Nanobody mutations against the ribonuclease P protein of Porphyromonas macacae

The surface that the nanobody covered on this target, the protein component of ribonuclease P from Porphyromonas macacae, consisted of exposed strands, flanking helices and loops. It mixed nonpolar side chains with many lysines and arginines.

Target sequence: MEPDKSPNTLTKAERLYLRDEIKDLFSNGKSFITYPLRVVYLLSDTPLQGVRCRIMVAVPKKRFKRAVKRNRIKRLIRESYRKNKHSWIAYLENNNKFAKVAFTMVGENLPDYKTIENAIKKTLYKIETQTLE

Starting nanobody: QVQLQESGGGLVQAGGSLRLSCAASGSSGLILSMGWYRQAPGKEREFVATIFIGGRTDYADSVKGRFTISRDNAKNTVYLQMNSLKPEDTAVYYCAVTTDSDDPDDDIDFYWGQGTQVTVSS

Co-folded model of the target and the binder:
């Protein structure tokens, strides 16, 4: 069944890591919270090479001092996005838009996958409905 | 490491005003945003206001027109002027700061204050 669907991979091209792009996102983006995540996003007409959306994931070192826990939270967020991105990417394609999105863990406790997945789904829905006004 | 020191909370009657401040010390990079979040008992933490690098601001609908966020860049201090306070504004208010990161394995750092209580009596 999985081979019949678009790959649930998150490629390097889908990662937001260049400092100028991060600065652009925080200079021009909009923010909201879908607890336990803080979201900053920017929709634009400026093309991204080969992809429609780049994401970044941040887990604060001060609250989660152990790297094992931070990496687990990062994996939960990336896995949830990867598994739930397809309709979001289709939305961007249909509207000829490109997106940059930052997910920041603002919750105090180590989350489970279901909690993160619900937050990701709400995030993508909220971004799509704000642009369809 | 960045330390956040919030102040200005307290008890106020409905219709009153408070001004919160949050000073960021020990800065380690470019501040991309500073902001405020709040959490009432039994509720999820919610966004209140953010000021981004370059001065652009964003507010939750519930506080628009009543609250004003501002920043003193020389002091790395963000302020939240809260006017026309309502009992619904009662919460712990948390300062939040986002910076770029010097660590090549991280893209940004996020810092969370310890919170200051705001109580609005009817």

Residues are numbered sequentially along each chain, without an antibody numbering scheme. All structures and outcomes here were computed rather than measured, and remain unverified predictions. Each trial was made on the current lead, initially the starting nanobody, and every mutation refers to the binder.

Trial 1. R56M+D100S changed CDR2 and CDR3. R56 had touched target N28 and G29 and hydrogen-bonded to the backbone of S27 and G29, while D100 only grazed target R19. The pair was predicted to leave the binder neither more nor less potent, and was not kept. The methionine retained only the N28 contact, and the serine still grazed R19, suggesting that the arginine's hydrogen bonds were dispensable in this combination.

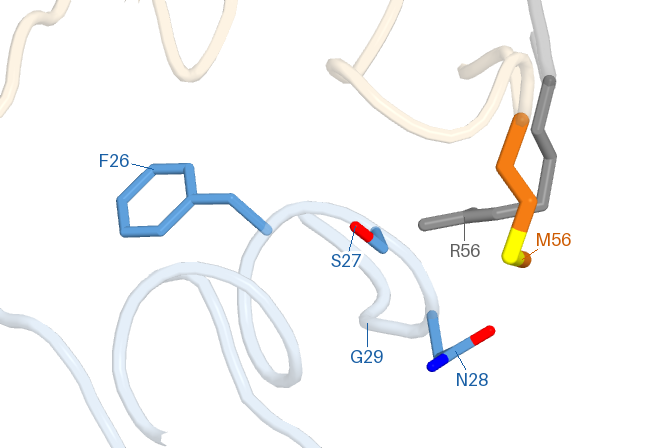
R56M near target F26, S27, N28 and G29, with the old side chain gray, the new one orange and target residues blue. Each close-up shows one of several predicted models, with close polar atoms joined by dashes; a bond that most other predictions lack is treated as absent in the text.

Trial 2. F110V replaced a CDR3 ring that lay against target P60, T104 and V106. In simulations of the complex, the variant was predicted to bind less favorably than the current lead, and it was dropped. Valine reached only T104, probably being too short to span the patch, although binder F52 gained a contact with target S27.

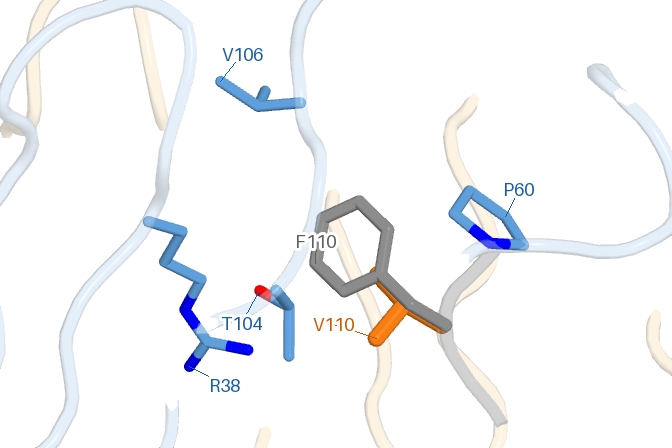
F110V with target R38, P60, T104 and V106.

Trial 3. L30E put an acid in CDR1, where leucine had rested against target K23. The model predicted essentially unaltered binding, and L30 stayed. Glutamate kept the contact and added a salt bridge to K23, but binder S33 lost its hydrogen bond to target R38, and binder W112 left target R63. These losses, or the cost of stripping water from the charges, may have offset the gain.

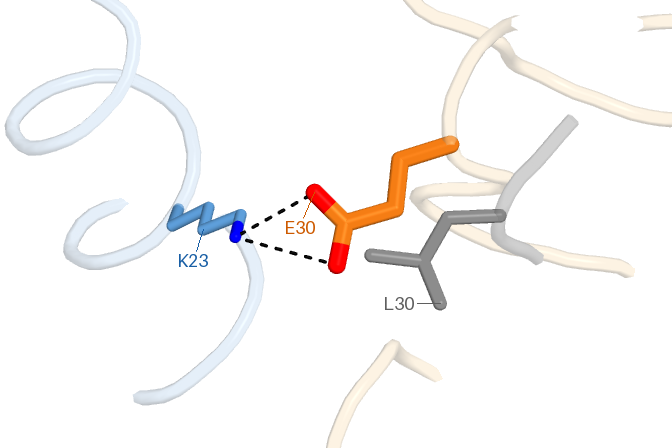
L30E beside target K23.

Trial 4. D106G removed a CDR3 side chain that formed a salt bridge with target K74. The variant was predicted to bind about as well and was not adopted. Glycine merely brushed target I22, while binder D107 took over the K74 bridge and let go of target M56. The neighboring acid may thus have compensated.

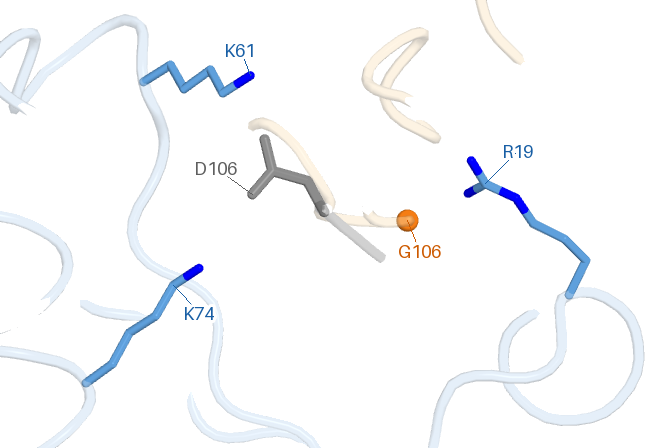
D106G with target R19, K61 and K74.

Trial 5. D58E lengthened a CDR2 acid that had scarcely reached target K30 and S31. It was predicted to render the binder more potent and entered the current lead. Glutamate lay against K30 and hydrogen-bonded to S31, including its backbone, while binder I53 gained contact with target F26. The extra methylene probably brought the carboxylate within reach of that strand.

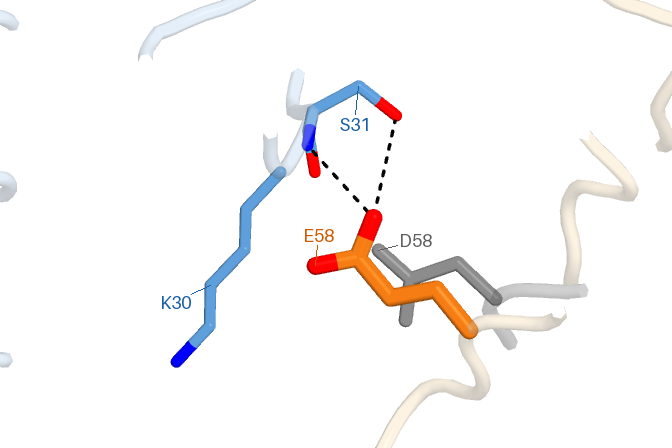
D58E beside target K30 and S31.

Trial 6. I108L moved the branch point of a CDR3 side chain nestled against target F26, M56 and A58. The variant was computed to bind more favorably and became the current lead. Leucine touched the same residues, so a better fit of shape is only an inference. Elsewhere, binder L32 reached target I22, and target R38 traded hydrogen bonds with binder S33 and T98 for contact with binder F47 and a salt bridge to binder E58.

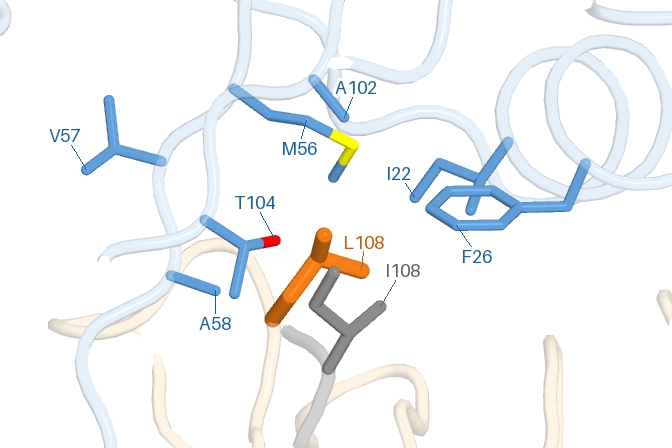
I108L among target I22, F26, M56, V57, A58, A102 and T104.

Trial 7. F110I substituted a branched aliphatic side chain for the ring on target P60, T104 and V106. The model predicted severely impaired binding, and F110 stayed. Isoleucine held P60 and T104 but missed V106, and binder D107 lost a salt bridge to target R15 and a contact with V57. Poorer coverage of the patch may have unsettled the rest of CDR3.

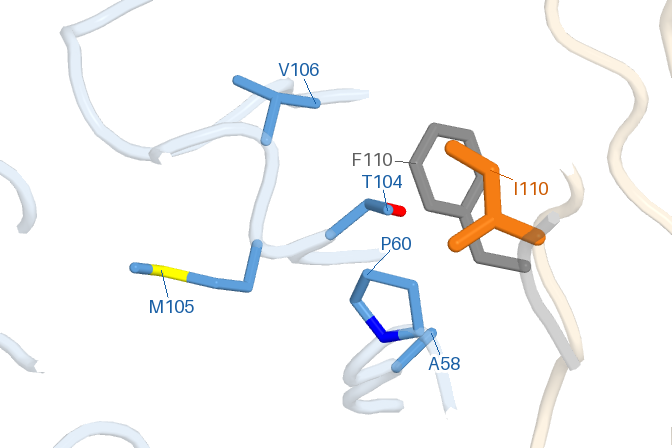
F110I with target A58, P60, T104, M105 and V106.

Trial 8. F110L placed leucine at the same site over target P60, T104 and V106. The variant was predicted to bind far worse and was discarded. Leucine touched only P60, and target R38 exchanged its bridge with binder E58 for a hydrogen bond with binder T50. Hydrophobicity alone apparently could not replace the broad, flat ring.

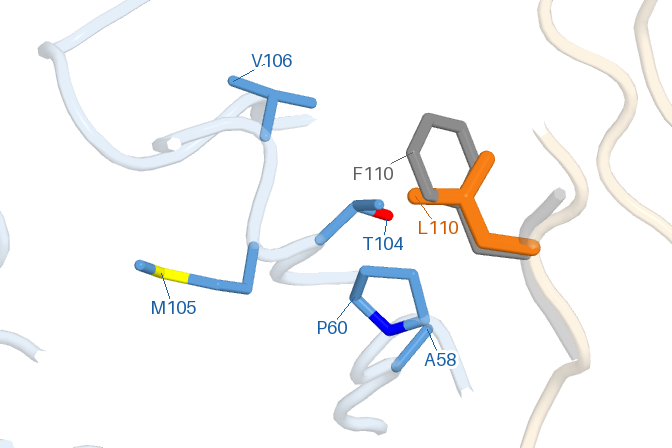
F110L with target A58, P60, T104, M105 and V106.

Trial 9. I53E+D107V added an acid to CDR2 and removed one from CDR3. I53 had touched target F26 and S27. In the current lead, D107 formed salt bridges with target R15 and R78, lay against M56 and V57, and hydrogen-bonded to the V57 backbone. The pair was expected to make the binder far less potent and was dropped. E53 hydrogen-bonded to S27 but left F26, while V107 touched only target I22 and M56. Losing the aspartate's polar network was a plausible cause, but this trial could not separate the mutations.

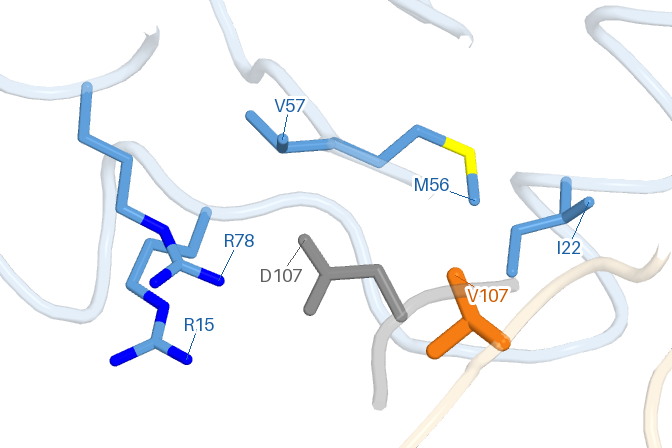
D107V with target R15, I22, M56, V57 and R78.

Trial 10. S33E replaced a CDR1 serine that by then only skimmed target F26. In simulation the variant was predicted to bind more favorably, and it became the current lead. Glutamate lay against F26 and formed a salt bridge with target R38, which lost contact with binder F47. Its length probably let it serve both the ring and the charge.

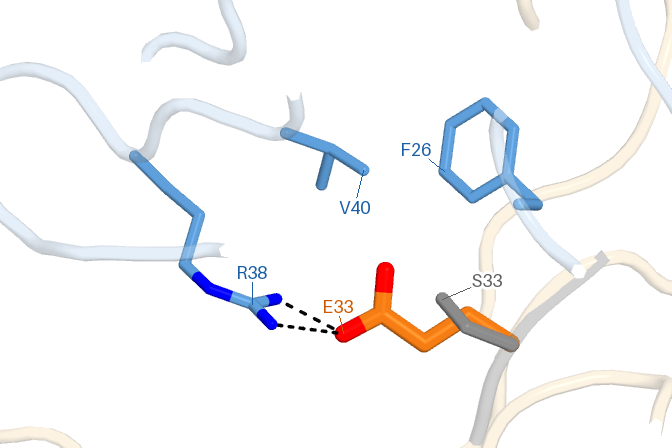
S33E with target F26, R38 and V40.

Trial 11. D100E+S101A altered adjacent CDR3 residues. D100 by then had a salt bridge with target R19, and S101 had no lasting target contact. The model predicted improved binding, and both mutations were carried forward. E100 kept the bridge and A101 stayed clear of the target. Binder L30 reached R19, while target K61 gave up a bridge to binder D106 for contact with binder D109 and a backbone-to-backbone hydrogen bond with binder F110. The loop may have settled better, but neither mutation could be credited alone.

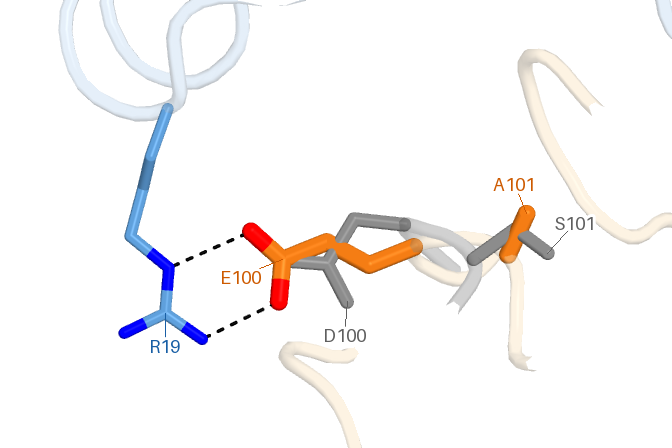
D100E+S101A near target R19.

Trial 12. D107L, made alone, replaced the aspartate that bridged target R15 and R78 and hydrogen-bonded to the V57 backbone. The variant was predicted to bind far worse, so D107 remained. Leucine touched target Y17, I22 and M56 but could make none of those polar bonds, and binder F110 lost its backbone bond to target K61. Nonpolar contact seemed a poor exchange for a carboxylate here, consistent with trial 9.

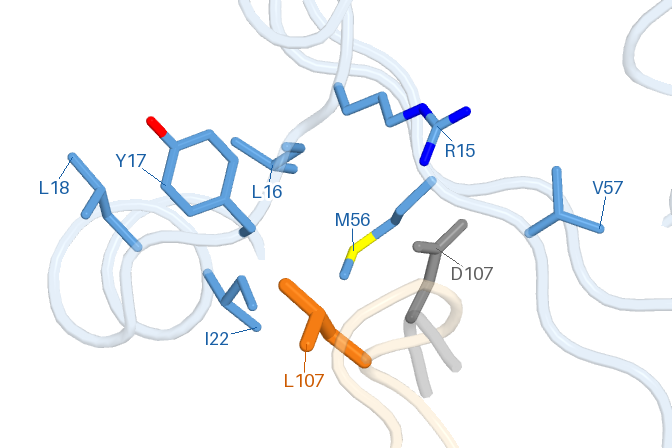
D107L among target R15, L16, Y17, L18, I22, M56 and V57.

Trial 13. F110E introduced a charge where phenylalanine covered target P60, T104 and V106 and shared a backbone hydrogen bond with K61. It was predicted to render the binder far less potent and was set aside. Glutamate kept only P60, and binder framework residues Y37 and Q39 lost target V106 and E108, respectively. A carboxylate probably suited this largely nonpolar patch poorly, despite the basic residues nearby.

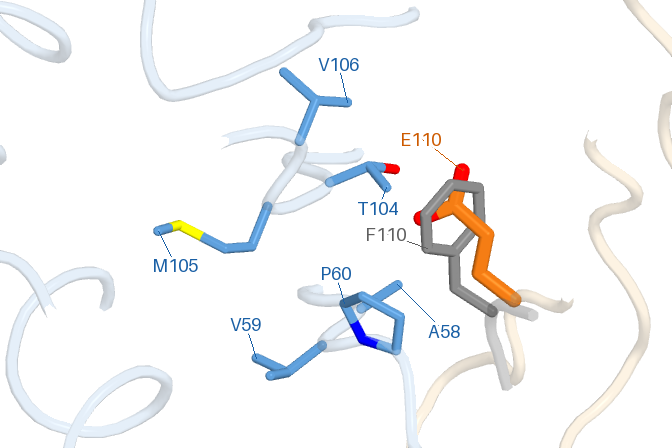
F110E with target A58, V59, P60, T104, M105 and V106.

Trial 14. F110L was made again, now in a lead whose F110 had the backbone bond to target K61 as well as its contacts with P60, T104 and V106. The variant was computed to bind less favorably, though by a smaller margin than in trial 8, and was not kept. Leucine held P60 and T104 but lost V106 and the K61 bond, again suggesting that the ring's reach mattered.

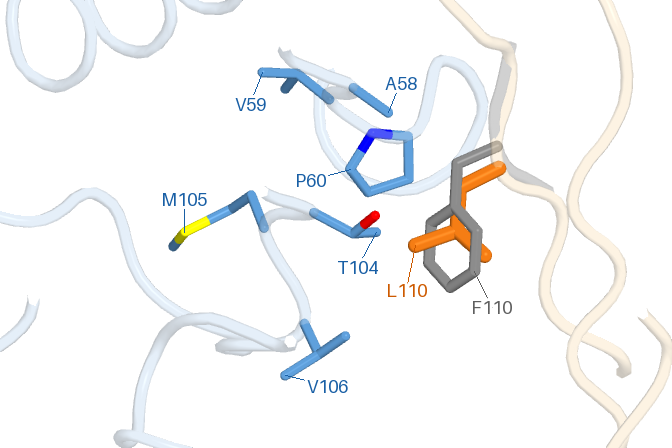
F110L with target A58, V59, P60, T104, M105 and V106.

Trial 15. L108I restored the original residue where leucine sat against target F26, M56 and A58. The model predicted impaired binding, and L108 stayed. Isoleucine kept all those partners, but binder D107 lost target V57, and binder D109 and F110 lost their links to target K61. Branching next to the backbone may have held CDR3 in a less suitable shape, in keeping with trial 6.

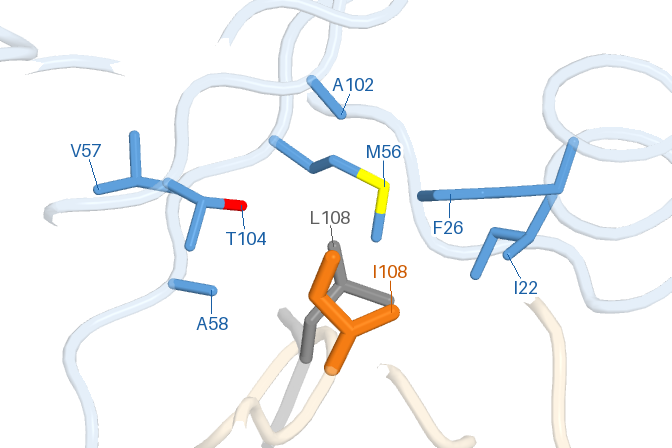
L108I among target I22, F26, M56, V57, A58, A102 and T104.

The best design overall came from trial 11 and carried S33E+D58E+D100E+S101A+I108L. It was predicted to bind far better than the starting nanobody, and its interface was modelled with confidence.

Final nanobody: QVQLQESGGGLVQAGGSLRLSCAASGSSGLILEMGWYRQAPGKEREFVATIFIGGRTEYADSVKGRFTISRDNAKNTVYLQMNSLKPEDTAVYYCAVTTEADDPDDDLDFYWGQGTQVTVSS

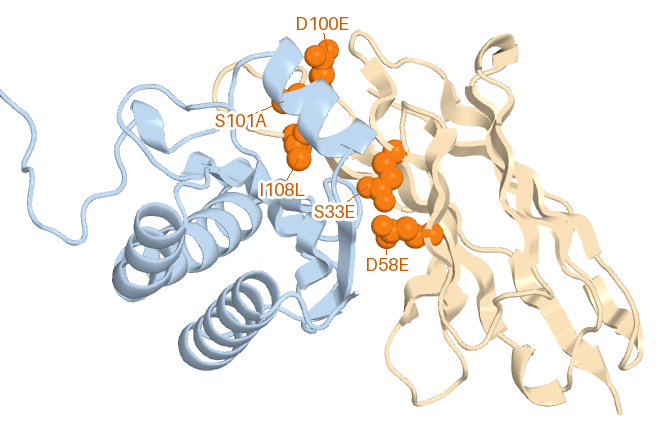
The final complex, with the target pale blue, the binder pale orange and side chains that differ from the start as orange spheres.

For this target, the predictions favored a nonpolar center with precisely placed acids around it. In CDR3, binder position 110 did best with phenylalanine across target P60, T104 and V106, and position 108 preferred leucine to isoleucine against target F26, M56 and A58. Binder L32, F52, I53 and T98 also surrounded target F26. Binder position 107 favored aspartate, which paired with target R15, R78 and the V57 backbone. Glutamate suited binder position 33, facing target R38, and position 58, facing target S31. Binder E100, facing target R19, was favored only as tested together with A101.

The predictions argued against aliphatic or acidic replacements for binder F110, and against nonpolar replacements for binder D107. Charge alone was no guide on this basic surface: adding an acid at binder position 30 or removing one at 106 made little predicted difference.